EagT6 is a *Pseudomonas aeruginosa* protein associated with the type VI secretion system. The site considered here spans several of its strands, a neighbouring helix and nearby loops, and the binder is a helical miniprotein of 88 residues.

The target sequence: MTLYRLHEADLEIPDAWQDQSINIFKLPASGPAREASFVISRDASQGDAPFADYVARQLENAEKQLPGFKLHKRWDINIHGHAAVLLDYQWQREGRDLMLRQVFIERRPAVLITTLTTTPADLPHHEPAWKQAMQTLVPRPTPS

The starting binder: MEKMTLEQHAELLERVLAANADKLTGEGRNMMITKLSAGFIGDQDPEDTQEELYEQLRKGFRRVMKSEGQLSPESMAEFDRIYREVMS

The two are predicted to dock like this:
Amino acid sequence: MTLYRLHEADLEIPDAWQDQSINIFKLPASGPAREASFVISRDASQGDAPFADYVARQLENAEKQLPGFKLHKRWDINIHGHAAVLLDYQWQREGRDLMLRQVFIERRPAVLITTLTTTPADLPHHEPAWKQAMQTLVPRPTPS
Amino acid sequence: MEKMTLEQHAELLERVLAANADKLTGEGRNMMITKLSAGFIGDQDPEDTQEELYEQLRKGFRRVMKSEGQLSPESMAEFDRIYREVMS
Repeated sequence: MTLYRLHEADLEIPDAWQDQSINIFKLPASGPAREASFVISRDASQGDAPFADYVARQLENAEKQLPGFKLHKRWDINIHGHAAVLLDYQWQREGRDLMLRQVFIERRPAVLITTLTTTPADLPHHEPAWKQAMQTLVPRPTPS
Repeated sequence: MEKMTLEQHAELLERVLAANADKLTGEGRNMMITKLSAGFIGDQDPEDTQEELYEQLRKGFRRVMKSEGQLSPESMAEFDRIYREVMS
């Protein structure tokens, strides 16, 4: 049994149950920019692999599966003692450019992932609100 | 007029991921989120119709399931059923 904390409540969850939760937010239009999507997700598939190898797998998969994939930025950062990687990349859905900013944060039992989806032109307009939110991100200590 | 509300988009993503939890690797799940989240941006495009948005989302789902070796008529029918229920 493991303590599971929602925004609204706590409960104990059997260890065999797998957390499939996501959190989805809309960033409102900002100046000339259209709305953007901000998604928080969890990935328990790192296993015993070094975090750098986990991130390399994500990049390799994105490059293979996303038409027009182009990496713009990679930053290795630390968030409150947790190794983290920020990736900015674009891809083309039906010939239209999309821009993603993903932050992978190493944490047990799952990597915490935040994904901003927008366009290359809109990203600068959403960045201040994105940065304000991300500056407040504090991962909870991993329960034993 | 929005083709899909944020609430419908969120429900679609949540239900598709839940329905396919046993079939997706971590990479597959991450890619499903990427592909279906692109639908929200496409919904804001005034040139796209409701039918074009549906087909784009369906194509994204199909490609992830194929890459995971999980593509079947049954998985596609389940996606279509979830989409119809979310949009009703």

All structures and shifts in binding described here are computed, not measured. Each variant changes the running best, initially the starting binder, and is compared with it.

Q: What does Gln56Glu do in the binder's third helix?

A: The modelled interaction stays about the same, so the change is not kept. Glutamine hydrogen bonds to target Arg93. Glutamate makes that a salt bridge, but also brings negative charge close to target Glu94, and the attraction and repulsion may cancel.

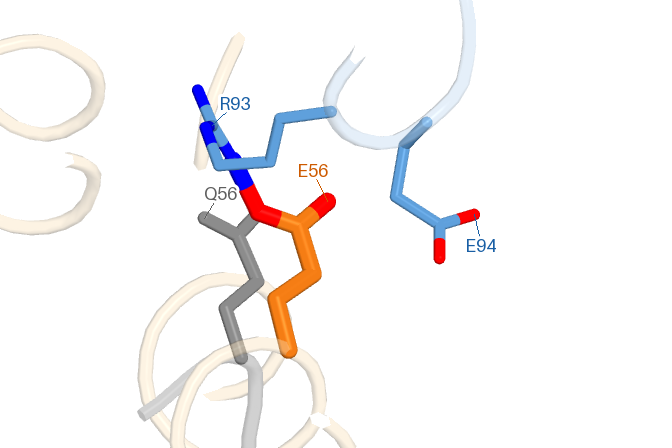
Gln56Glu beside target Arg93 and Glu94, with the old side chain gray, the new one orange and target residues blue. Throughout, dashed lines are the polar contacts of just the one model drawn; the text follows the consensus of the predictions, so the two can differ.

Q: How do Glu27Ala, Glu47Asp and Asp48Met fare together?

A: This variant underperforms in silico. Alanine in the second helix gives up a salt bridge to target Arg57 and a hydrogen bond to Gln58. In the binder's loop, the shorter Asp47 hardly reaches target Arg96, while neutral Met48 loses the bridges to target Arg93 and Arg96. Lost charge pairing is a likely cause.

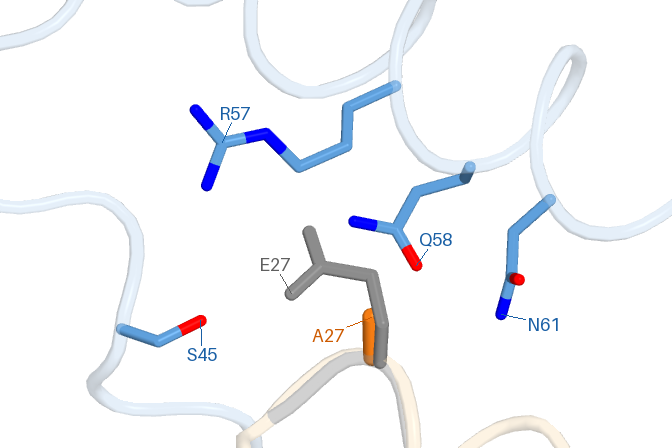
Glu27Ala near target Arg57, Gln58 and Asn61.

Q: What about Asn30Met, Ser37His and Gly42Asp, all in the second helix?

A: The modelled interaction gets far weaker. Methionine meets target Ile113 but forfeits asparagine's hydrogen bonds to target Asp43 and Gln58. Binder His37 gains a hydrogen bond to target Ser37, and Asp42 pairs with target Arg93. The lost polar bonds, along with reduced first-helix contact at target Ile22, may outweigh these gains.

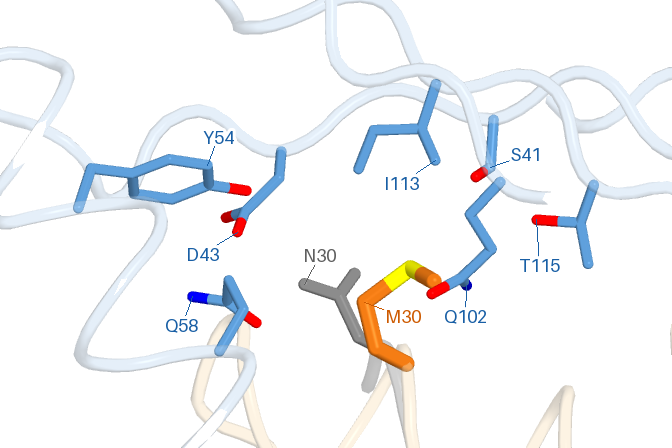
Asn30Met among target Asp43, Tyr54, Gln58 and Ile113.

Q: What follows from Gly26Arg, Arg29Tyr and Ile41Leu?

A: The calculation strongly disfavors them. Originally, binder Gly26 lies near target Asp43 and Ser45, Arg29 hydrogen bonds to target Gln20, and Ile41 rests against target Leu98, Thr117 and Thr118. The variant cannot be placed reliably on the target, so there are no new contacts to explain the result.

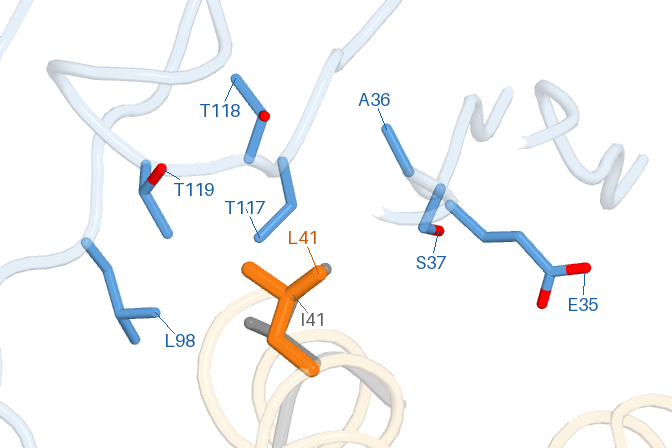
Ile41Leu with target Leu98, Thr117 and Thr118.

Q: How does Leu13Ile, in the first helix, compare?

A: It outperforms the start in silico and becomes the running best. Both side chains lie against target Ile22 and Ile24. Isoleucine branches closer to the backbone and might fit differently there, but the unchanged contacts do not explain the gain.

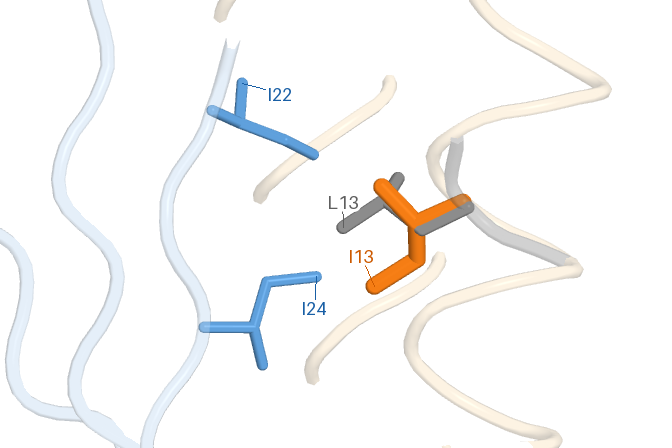
Leu13Ile against target Ile22 and Ile24.

Q: What happens with Ala21Asn, Lys35Phe and Gln56Glu?

A: They are predicted to weaken binding. Binder Asn21 adds hydrogen bonds to target Gln18 and Gln20, and Glu56 again faces opposing charges. Phe35 reaches target Trp91 but loses lysine's hydrogen bond to the backbone of target Gln65. The first helix also loses its packing against target Ile22, which may contribute.

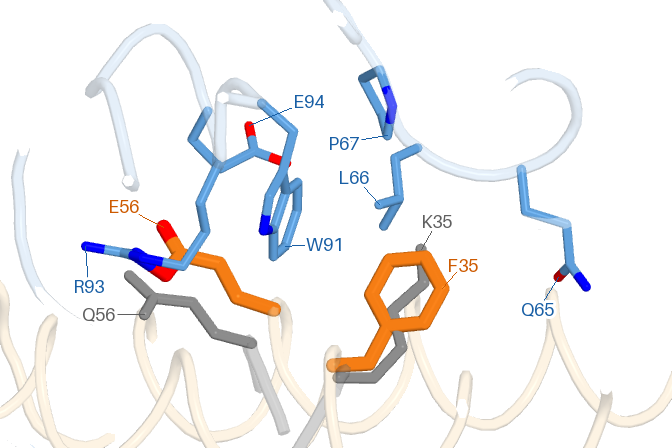
Lys35Phe and Gln56Glu with target Gln65, Trp91, Arg93 and Glu94.

Q: And Ala10Ile, Met31Leu and Phe40His?

A: The combination underperforms in silico. Binder Ile10 still touches target Ile24, while Leu31 loses methionine's contact with target Asn61. His40 hydrogen bonds to target Glu35 but no longer covers target Ala36 and Ser37. With contact at target Ile22 also reduced, poorer packing is a plausible explanation.

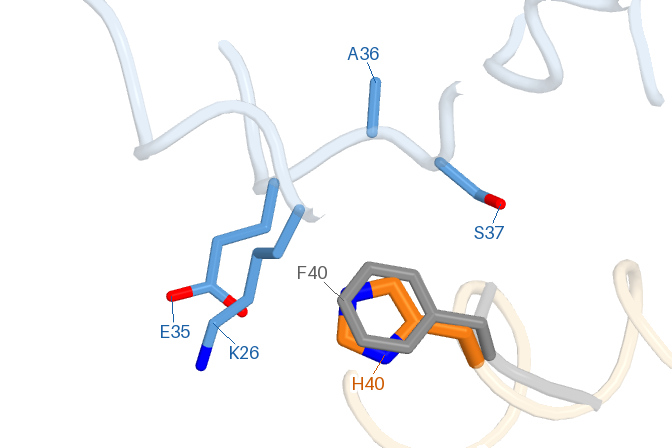
Phe40His beside target Lys26, Glu35, Ala36 and Ser37.

Q: What does Gln44Trp do at the end of the second helix?

A: The modelled interaction gets weaker. Glutamine lies along target Arg34 and Glu35 and hydrogen bonds to the latter's backbone. Tryptophan keeps only the Arg34 contact, suggesting that a large ring is a poor substitute for a well-placed amide.

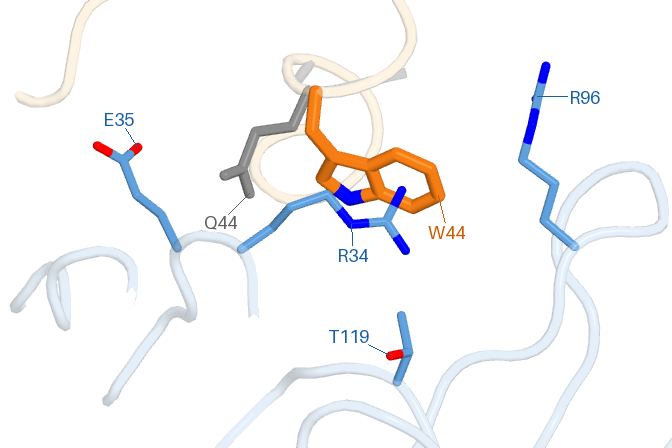
Gln44Trp near target Arg34 and Glu35.

Q: Where do Ala21Asn, Glu27Thr and Ile41Glu lead?

A: They are predicted to weaken binding greatly. Binder Asn21 hydrogen bonds to target Gln20, and Thr27 replaces the salt bridge to target Arg57 with a hydrogen bond. Glu41 leaves target Leu98 and Thr118 for target Ala36 and Ser37. Putting a charge where isoleucine was packed is probably costly, though this variant does not isolate that effect.

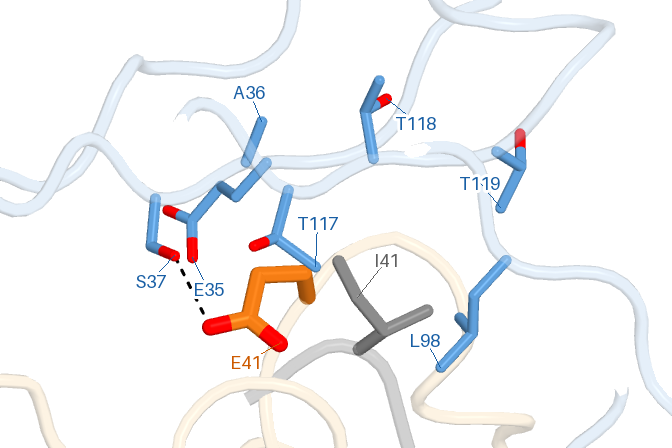
Ile41Glu among target Ala36, Ser37, Leu98 and Thr117.

Q: How do Leu6Phe, Glu47Asp and Arg63Glu perform?

A: The calculation favors them, and all three carry forward. Leucine touched target Lys26, whereas phenylalanine spreads across target Ile24, Phe25, Lys26 and Ser37. Binder positions 47 and 63 only graze the target before and after. The ring's broader coverage is the likeliest explanation, although it is not tested alone.

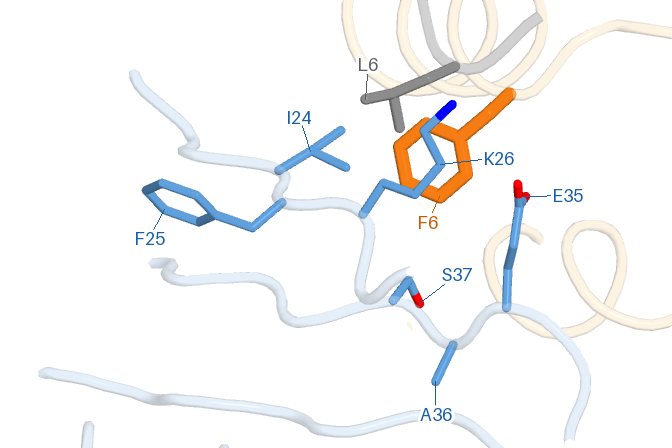
Leu6Phe with target Ile24, Phe25, Lys26 and Ser37.

Q: What comes of Ala38Gln, Gln44His and Gln56Tyr?

A: This variant underperforms the running best in silico. Binder Gln38 gains hydrogen bonding to target Arg93 as position 56 loses it. His44 bonds to target Glu35, but no longer to its backbone. Binder Thr34 also loses contact with target Trp91, perhaps because the larger residue at 38 crowds it.

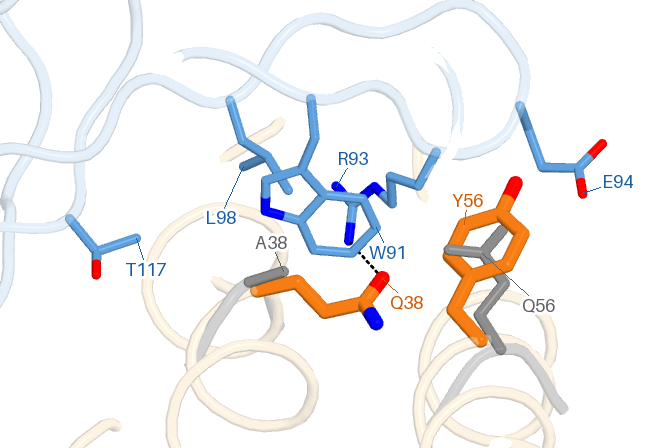
Ala38Gln and Gln56Tyr near target Trp91, Arg93 and Glu94.

Q: What is the effect of Ile13Leu, Thr34Ile and Asp43Arg?

A: The modelled interaction gets stronger, making this the running best. Binder Ile34 keeps threonine's contacts with target Leu66 and Trp91 and adds Leu100, a good chemical match for a nonpolar side chain. Binder position 43, previously without a steady partner, now forms a salt bridge with target Glu35. Either could explain the gain. Position 13 returns to leucine, touching target Ile22 instead of Ile24.

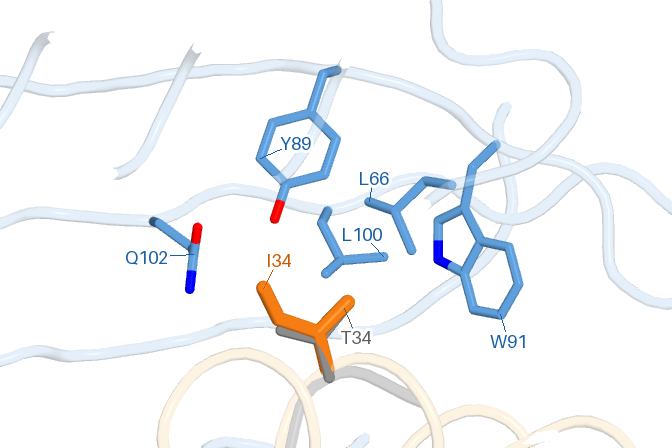
Thr34Ile among target Leu66, Trp91 and Leu100.

Q: What does Asp48Glu do in the binder's loop?

A: Predicted binding is essentially unchanged, and aspartate stays. Both acids form salt bridges with target Arg93 and Arg96, whose flexible side chains can presumably accommodate either length.

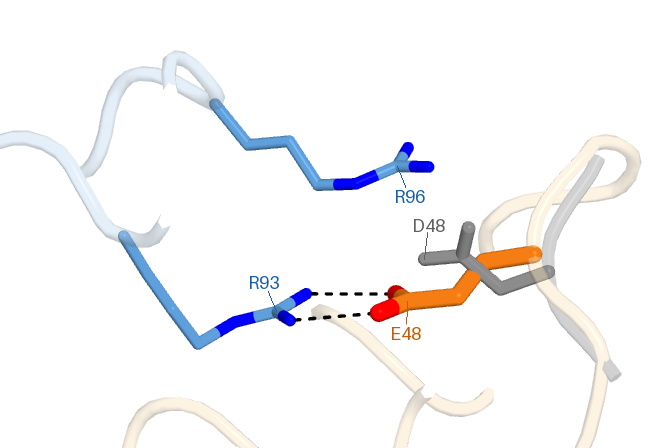
Asp48Glu with target Arg93 and Arg96.

Q: How about Glu14Met in the first helix?

A: It performs about level in silico and is not kept. Methionine lies against target Ile22 and Ile24 just as glutamate does. The carbon portion of glutamate may already provide the packing available here.

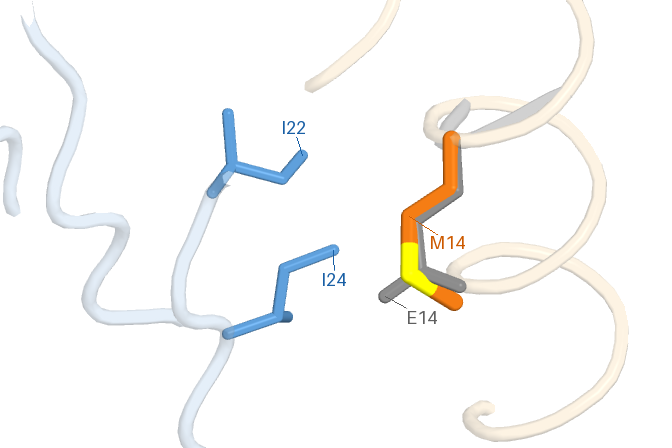
Glu14Met beside target Ile22 and Ile24.

Q: How do Lys35Val, Phe40Leu and Gln56Tyr compare?

A: They are slightly disfavored by the calculation. Valine loses the hydrogen bond to the backbone of target Gln65 and makes little contact. Leu40 retains target Ser37 but loses target Ile24. Tyr56 hydrogen bonds to target Arg96 and the backbone of target Arg93 and Glu94, possibly offsetting some of the loss.

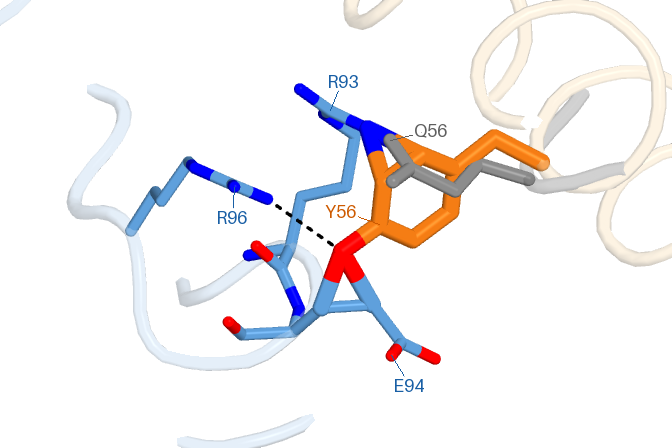
Gln56Tyr near target Arg93, Glu94 and Arg96.

Q: What happens with Glu27Trp, Lys35Phe and Asp45Tyr?

A: The modelled interaction holds roughly steady, leaving the running best in place. Salt bridges to target Arg57 and Arg96 disappear, as does lysine's hydrogen bond. In exchange, binder Trp27 meets target Asn61, Phe35 adds target Trp91, and Tyr45 lies against target Arg34 and Arg96. Aromatic packing may compensate for the lost polar contacts.

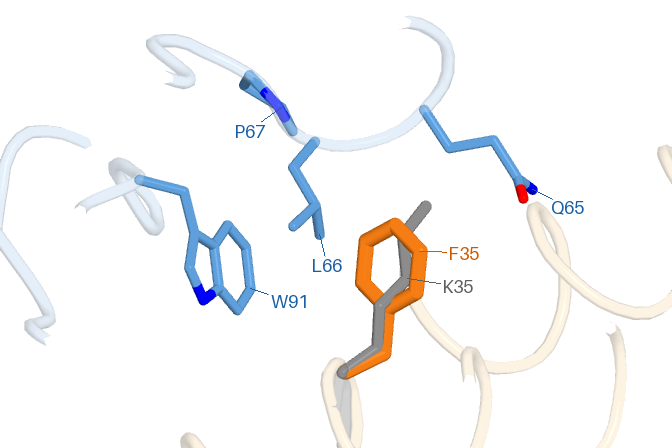
Lys35Phe with target Gln65, Leu66 and Trp91.

Q: What does Gln44Tyr do?

A: It is predicted to weaken binding slightly and is not kept. Tyrosine stays against target Arg34 and Glu35 and hydrogen bonds to Glu35, but glutamine's bond to that residue's backbone is gone. Tryptophan and histidine lacked it too, which suggests that this bond matters.

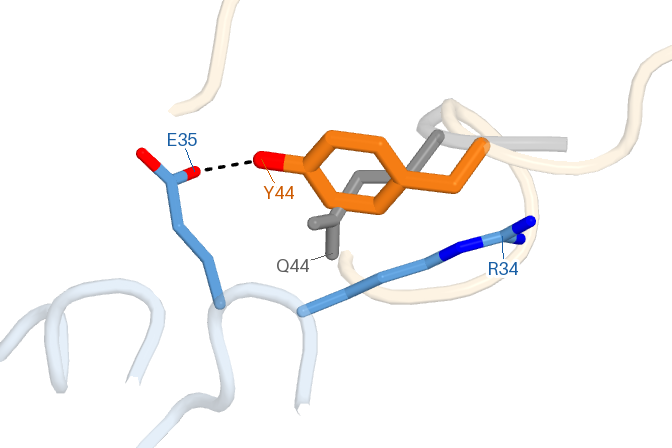
Gln44Tyr beside target Arg34 and Glu35.

The best design overall carries Leu6Phe, Thr34Ile, Asp43Arg, Glu47Asp and Arg63Glu, with leucine back at position 13. It far outperforms the start in silico, and its interface is predicted with confidence.

Its sequence: MEKMTFEQHAELLERVLAANADKLTGEGRNMMIIKLSAGFIGRQDPDDTQEELYEQLRKGFREVMKSEGQLSPESMAEFDRIYREVMS

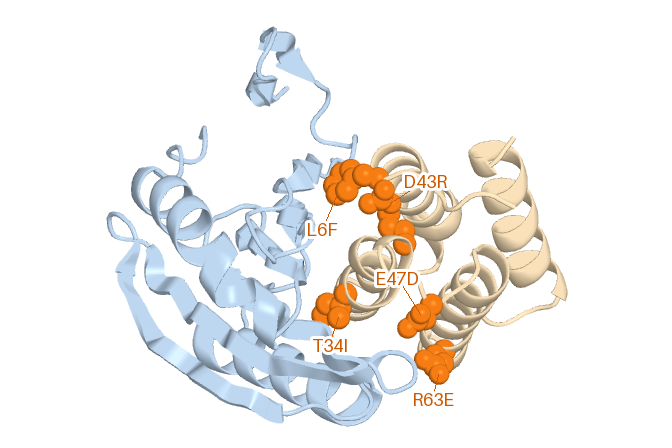
The whole final complex, with the target pale blue, the binder pale orange and side chains that differ from the start as orange spheres.

So what does EagT6 want from a binder? The predictions favor broad nonpolar packing from the first two helices. That means an aromatic ring at binder position 6 across target Ile24 to Lys26, an aliphatic residue at 13 near target Ile22 and Ile24, and isoleucine at 34 against target Leu66, Trp91 and Leu100. Binder Phe40 and Ile41 extend that surface. Much of this evidence comes from combined changes, so individual roles remain inferred.

Around that packing, the favored design matches polar groups to their partners: binder Arg29 to target Gln20, Asn30 to target Asp43 and Gln58, Arg43 to target Glu35, and Gln44 to the backbone of that same glutamate. Either acid serves at binder position 48, facing target Arg93 and Arg96.

The predictions argue against aromatic rings at binder position 44 and, less directly, against a charge at 41, a nonpolar residue at 30, smaller side chains at 40, and removing salt bridges without adding enough packing in return.